User: What chemical problem does this site pose for a small binder?

Model: The target is a DUF1579 domain-containing protein from Qipengyuania. The site combines strands bearing aromatic and aliphatic side chains with loops rich in glycine and charged residues. A binder has to cover the oily surface without stranding polar groups, which lose their water as the proteins meet. Every structure and binding effect described here is predicted by computation, not measured.

User: The binder is a 63-residue minibinder, and these are the sequences.

Target: MITTSIALLFLQAASTDAPQPATPPPPPPRCEGENYEAFDFWVGEWQVTPAAGGDPIADSRIEKVSANCAIRETWMPYRGGHGTSLSAYDPQTNNWHQLWVGARPGRVFFDGGPHEGKMILTGYWGKDAQGNSQLVRMTYSVQGDGSVRQYGQASVDHGQTWTDSFDLIYRRKDAAE

Starting binder: MSFLERLAKALDKLFPGKEFTPEEAAAFMRKHKDYLLGNIEFMLLSQPRTREESDELYDIFEE

A model of the two together, with the target as the first chain:
Amino acid sequence: MITTSIALLFLQAASTDAPQPATPPPPPPRCEGENYEAFDFWVGEWQVTPAAGGDPIADSRIEKVSANCAIRETWMPYRGGHGTSLSAYDPQTNNWHQLWVGARPGRVFFDGGPHEGKMILTGYWGKDAQGNSQLVRMTYSVQGDGSVRQYGQASVDHGQTWTDSFDLIYRRKDAAE
Amino acid sequence: MSFLERLAKALDKLFPGKEFTPEEAAAFMRKHKDYLLGNIEFMLLSQPRTREESDELYDIFEE
């Protein structure tokens, strides 16, 4: 009786201080949920036209890549050089980032995130005619017909004032009539 | 209106107080193509145009 009680006490004390049986390690974090999915509306196969009209100017393929941790655009204009971007949510900064590399020297880094159902990405891109650095703000939004607008604005006073820049409509290739 | 005339008018909006002839607009764009590709070309991407007009625009950039 006493020996059994002592062994049980040692087992209970060892069990309470001993490591629990190893729980399985948690599964690796996945790139899912609202933060990662905020730009999913841009995923697709698109034909791109200036917002004011005219003929289409490019095809664009936009894919989830890297186990859904990033979105890649392949920009394929009918004239001019192709480009590539990689857009991703970074949980360490709670921001979205995009790297754009076109067919010309240099690259552009954008930073931003979702705002009221739109994606807003901002970064320095080039200079104006007077040599001032140009801050570009891109606003991506879903239109009533399911198209996606990419509306560009530029600032030469570091975001104090803005003027219109590029303005593009992405239309799904299989949705065109 | 020819495409070069439309291009000259678009440049007039970007550079108020300058009036470009079509030939001056083409020459300006050739001389400044690296700058224009990074700044002005983006604004011109919003311009409605035909396939033929797009070819003409990019031929200017490639000269």

Each candidate is compared with the parent sequence, the best design so far. What happens with M to I at position 43 in binder helix 2 and E to T at 62 in helix 3?

Model: The starting binder has no reliable placement on the target, so neither old residue has assignable contacts. The calculation disfavors this candidate, which also lacks a placement. Both new residues branch near the backbone, which may suit helices poorly.

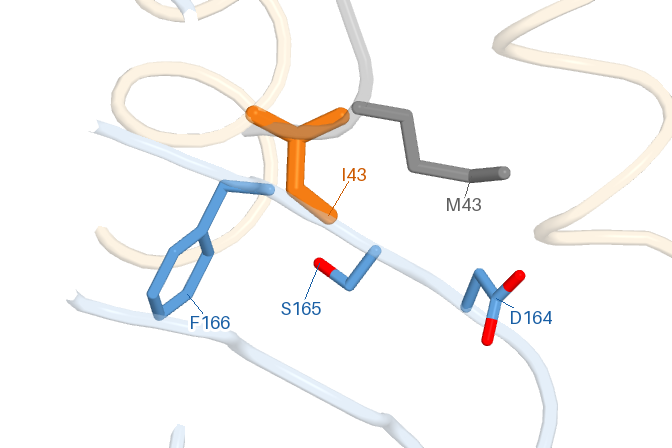
M to I at binder position 43 beside target D164, S165 and F166, with the old side chain gray, the new one orange and the target blue. Each close-up shows one of several predicted models, with close polar atoms joined by dashes; some don't hold up in repeat predictions, and the text doesn't count them.

User: How about F to Y at position 42 in helix 2, with E to W at 62?

Model: Neither old residue has known partners. The calculation is essentially indifferent to the pair. The docking remains uncertain, and the parent sequence stays.

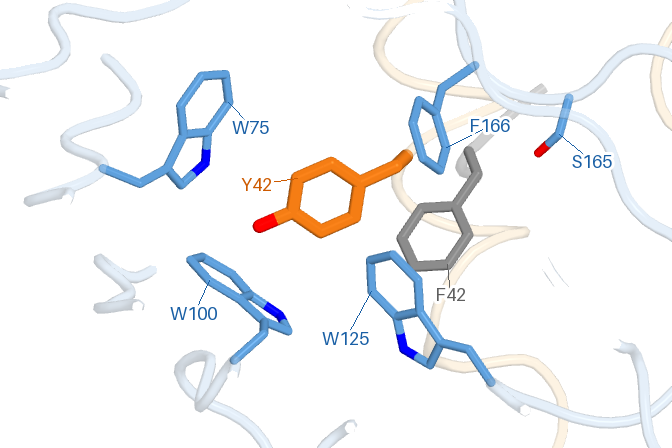
F to Y at 42 near target W75, W100, W125, S165 and F166.

User: And S to E at position 46 in helix 2, with D to Y at 55 in helix 3?

Model: Again the old contacts are unknown. This pair is disfavored. It moves a negative charge between helices, but no dependable pose emerges to explain the result.

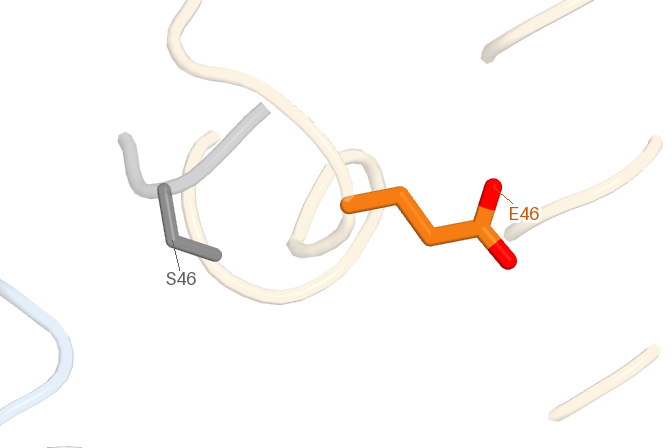
S to E at 46, with the old binder overlaid on the new pose and no target residue close enough to draw.

User: What of L to R at position 37 in helix 2, with D to A at 55?

Model: With no partners established for either residue, the calculation prefers the parent sequence. The swaps make the binder more positive, but its placement stays unresolved and so does the cause.

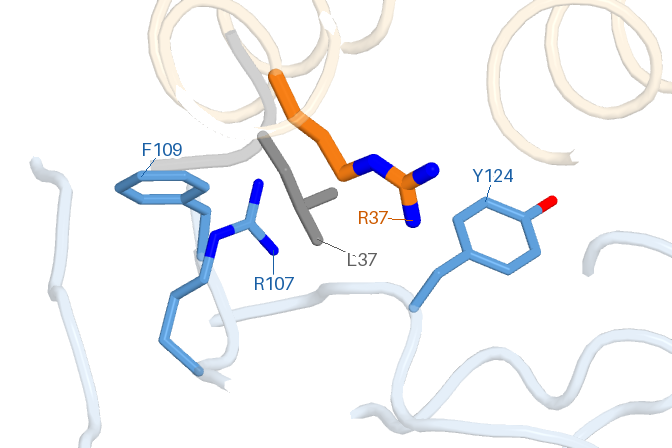
L to R at 37 in overlay, near target R107, F109 and Y124.

User: Suppose the only swap is D to F at position 55.

Model: Binder D55 has no defined contact, and its replacement is disfavored, still without a trustworthy pose. Tyrosine, alanine and phenylalanine all remove the charge, so the aspartate may be useful, though only this candidate isolates the position.

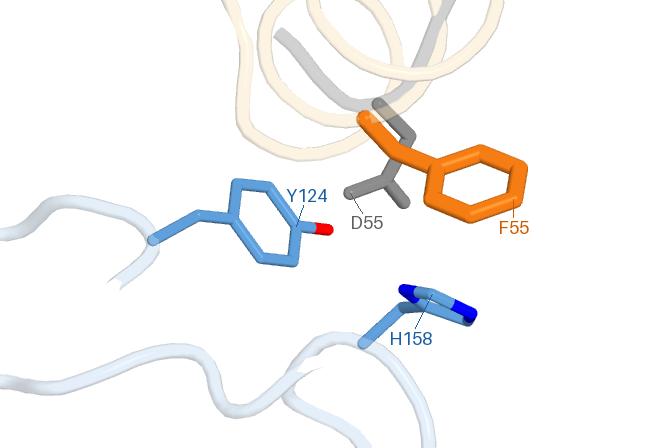
D to F at 55 in overlay, near target Y124 and H158.

User: What about M to T at position 43, with Y to E at 58 in helix 3?

Model: Neither old side chain can be located against the target. The calculation goes against this candidate. Both swaps shed nonpolar surface, but the docking is too uncertain to say whether that matters.

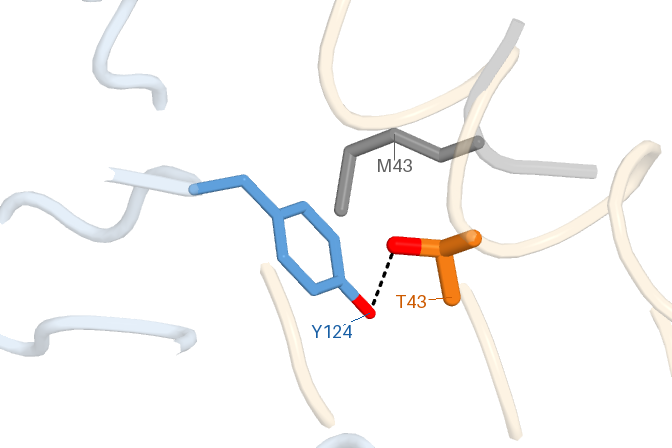
M to T at 43 in overlay, near target Y124.

User: How does L to V at position 45 in helix 2 fare, with R to F at 49 in the following loop?

Model: Both old residues lack known contacts. The calculation favors the pair, and this becomes the parent sequence. A credible pose appears, with binder V45 against target I57 and the backbone of binder F49 hydrogen bonded to that of target D55. The shorter valine may let the helix settle closer. A backbone bond needs no phenyl ring, however, and the credit cannot be divided.

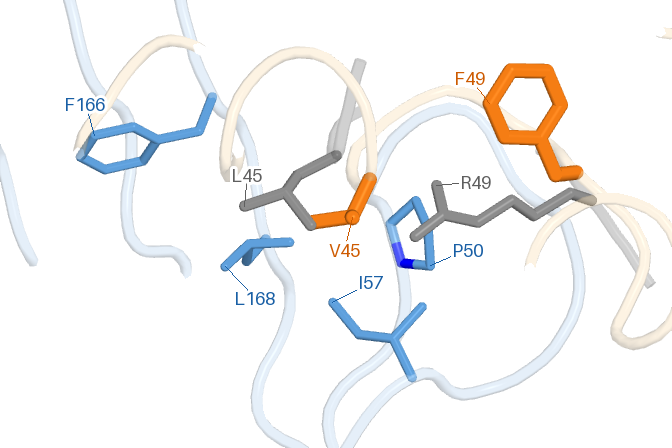
R to F at 49 and L to V at 45, with target P50, I57, F166 and L168.

User: From that parent, what about F to N at position 28 and F to L at 42, both in helix 2?

Model: Binder F28 rests on target A129, while F42 nestles among target W75, W100, W125 and F166. The candidate is strongly disfavored and loses its defined placement. Leucine probably fills that aromatic pocket less well, though a polar residue at 28 could also unsettle the binder.

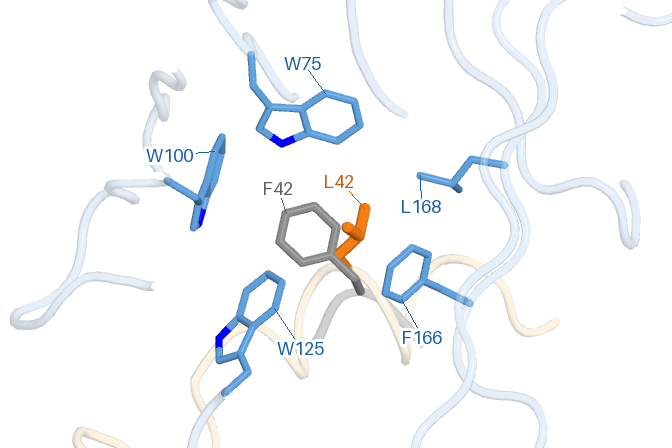
F to L at 42 amid target W75, W100, W125, F166 and L168.

User: And S to Q at position 46, with F to Y at 49?

Model: Binder S46 lies against target F166 and D167 and hydrogen bonds to the D167 backbone, while F49 pairs with the target D55 backbone. The calculation comes down heavily against these swaps, and no clear pose survives. Glutamine may be too long for serine's space, or the added hydroxyl at 49 may be poorly accommodated.

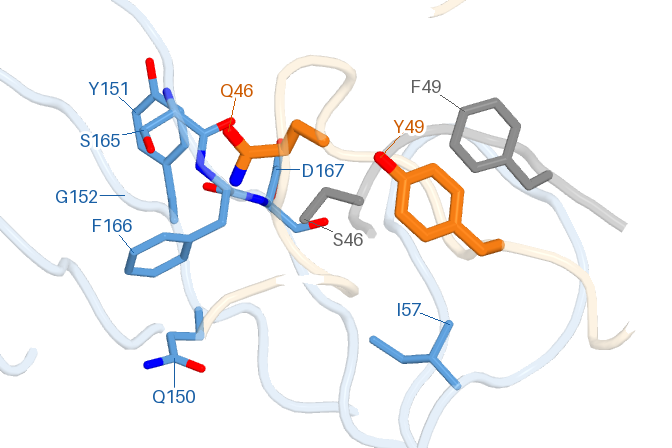
S to Q at 46 and F to Y at 49 in overlay, near target I57, Q150, S165, F166 and D167.

User: What follows from M to L at position 43 and D to L at 55?

Model: Binder M43 touches target S165. Binder D55 forms a salt bridge and a hydrogen bond involving the backbone with target R79. This pair is sharply disfavored, and the docking becomes uncertain. Leucine cannot pair with arginine's charge, a plausible cost, but the branching introduced at 43 may contribute.

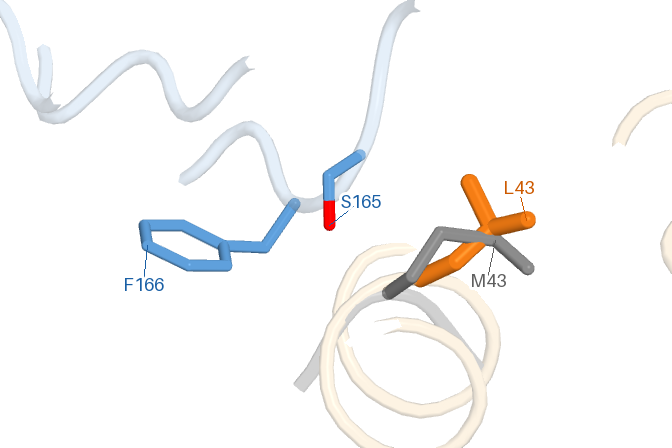
M to L at 43 in overlay, beside target S165 and F166.

User: Suppose it is V to A at position 45 and S to A at 46.

Model: Binder V45 contacts target I57, and S46 meets F166 and D167, bonding to the latter's backbone. The calculation disfavors the pair and finds no firm placement. Alanine offers less packing surface at 45 and no hydroxyl at 46, and either loss could matter.

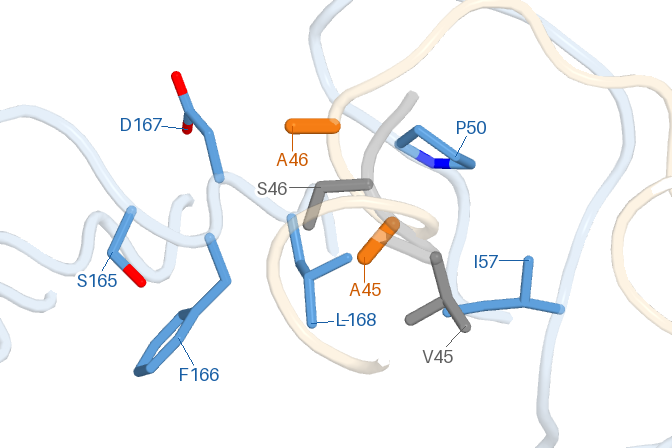
S to A at 46 and V to A at 45 in overlay, near target P50, I57 and S165 through L168.

User: What about I to Y at position 40 in helix 2?

Model: Binder I40 only grazes target K127. The swap is strongly favored and joins the parent sequence. Y40 both leans on target Q134 and hydrogen bonds to it. Tyrosine probably suits this polar edge because its ring supplies reach and packing surface, while its hydroxyl can engage an amide.

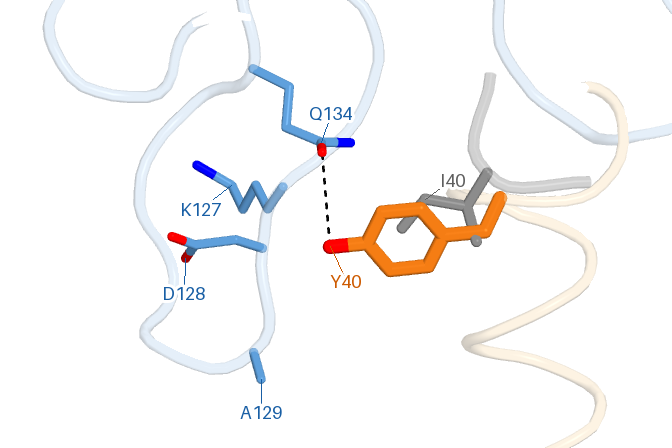
I to Y at 40, with target K127, D128, A129 and Q134.

User: How about P to S at loop position 48, with E to Q at 62?

Model: Binder P48 sits against target A52 and G53, and E62 makes a salt bridge with target R79. The calculation disfavors this candidate by a wide margin, leaving its placement unclear. Serine may loosen a loop that proline holds rigid, and glutamine removes a charge attraction, so the cause is ambiguous.

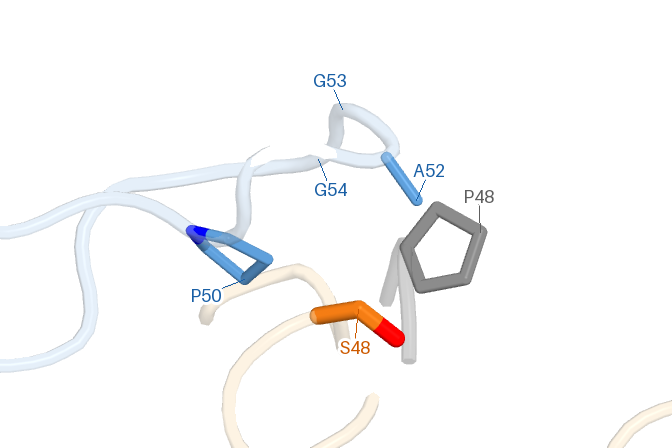
P to S at 48 in overlay, near target P50, A52, G53 and G54.

User: And S to Y at position 46, with R to F at 51 in helix 3?

Model: Binder S46 touches target F166 and bonds to the D167 backbone. R51 lies along target D55 and Y78, with a backbone hydrogen bond to that aspartate. The pair is heavily disfavored and has no dependable pose. Tyrosine could crowd the strand, while phenylalanine gives up a positive charge beside an acidic residue.

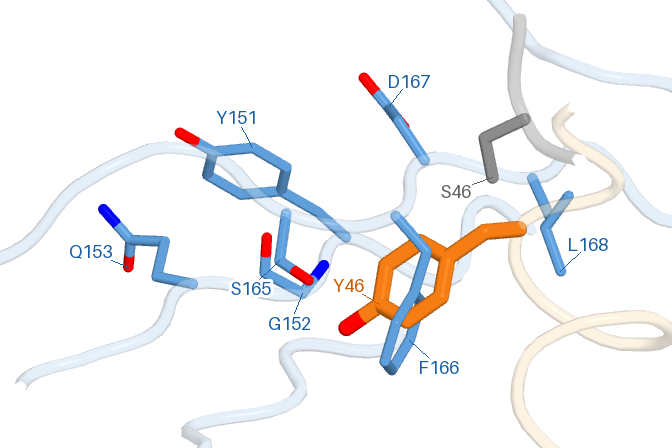
S to Y at 46 in overlay, near target Y151 through Q153 and S165 through L168.

User: What happens with Y to Q at position 58 and D to G at 59, both in helix 3?

Model: Binder Y58 covers target R79 and G80, and D59 forms a salt bridge with R79. The calculation favors this candidate, making it the parent sequence. Q58 still touches R79 and adds a hydrogen bond to the G80 backbone, while G59 has no lasting contact.

Elsewhere, binder K13, L14 and P16 now meet target D164, S165 and T163, respectively. Binder M43, V45 and S46 lose their packing against S165, I57 and F166, respectively. The gain may therefore reflect a shift of the whole binder, and neither swap can claim it alone.

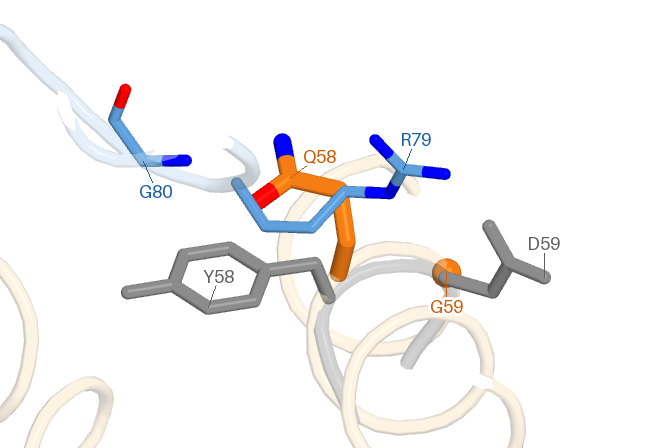
Y to Q at 58 and D to G at 59, beside target R79 and G80.

User: What of V to L at position 45, with S to T at 54 in helix 3?

Model: Binder V45 now just brushes target I57 and R79, and S54 skims R79. The pair is strongly disfavored, with no reliable docking. Each swap adds a carbon, so crowding is possible, but such light contacts explain little.

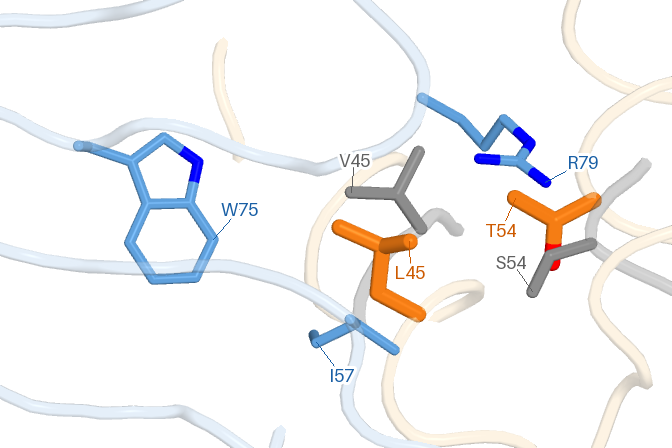
V to L at 45 and S to T at 54, with target I57, W75 and R79.

User: And V to L at position 45 by itself?

Model: Binder V45 starts from the same faint contact with target I57 and R79. The calculation strongly disfavors leucine, and the pose is lost, so this swap suffices without the threonine. The position probably has room for valine but not a longer branched side chain.

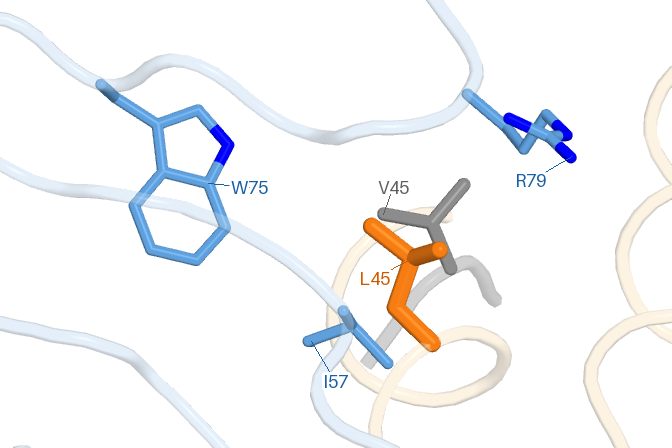
V to L at 45, with target I57, W75 and R79.

User: What about L to Q at position 14 in helix 1, together with V to L at 45?

Model: Binder L14 rests on target S165, and V45 lightly meets I57 and R79. This candidate is also strongly disfavored and lacks a settled placement. Leucine at 45 already does that alone, so little can be learned about glutamine at 14.

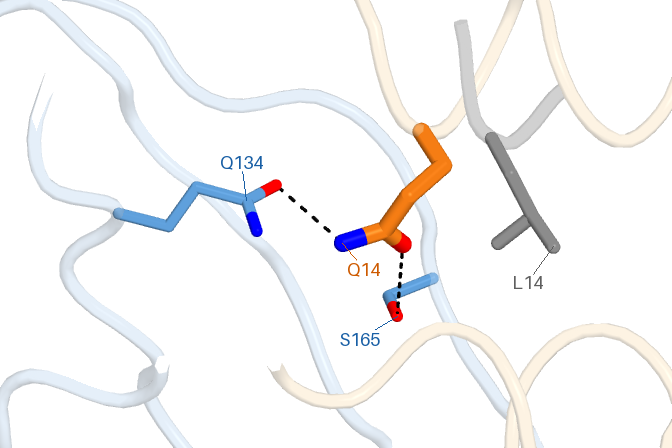
L to Q at 14, near target Q134 and S165.

User: Which design comes out best overall?

Model: The one carrying Y40, V45, F49, Q58 and G59. The calculation strongly favors it over the start, and its predicted interface is confident.

Final binder: MSFLERLAKALDKLFPGKEFTPEEAAAFMRKHKDYLLGNYEFMLVSQPFTREESDELQGIFEE

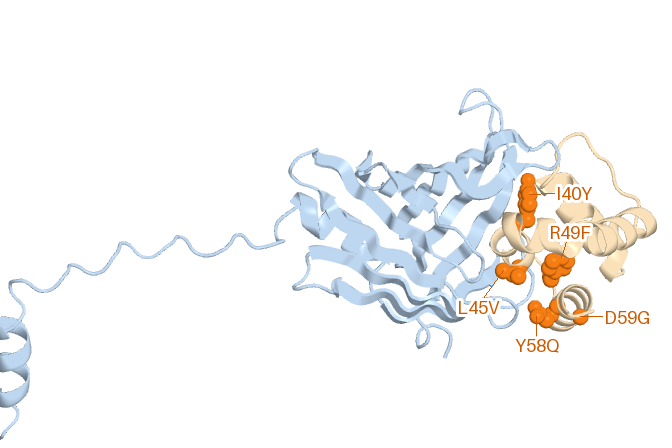
The final complex, with the target pale blue, the binder pale orange and side chains that differ from the start as orange spheres.

User: So what does this target want from a binder?

Model: The predictions favor a nonpolar center carried by binder helix 2. F42 sits among target W75, W100, W125, F166 and L168, with M43 alongside on W125 and F166. The clearest preferences, each supported by a lone swap, are tyrosine at 40 to reach target Q134 and compact valine over leucine at 45.

Around that center, the favored design satisfies polar groups. Binder Y35 and N39 hydrogen bond to the backbone around target K127, Q47 to that of S165, and Q58 to that of G80. Acidic E41 and D55 pair with target R104 and R79, respectively. Binder P48 and the F49 backbone meet the target loop from A52 to D55, while L14 and P16 add peripheral packing.

The predictions argue against leucine at 45 and against hydrophobic replacements for binder D55. More tentatively, since these swaps come only in pairs, they discourage shrinking F42, branching at 43, enlarging S46 or giving up P48.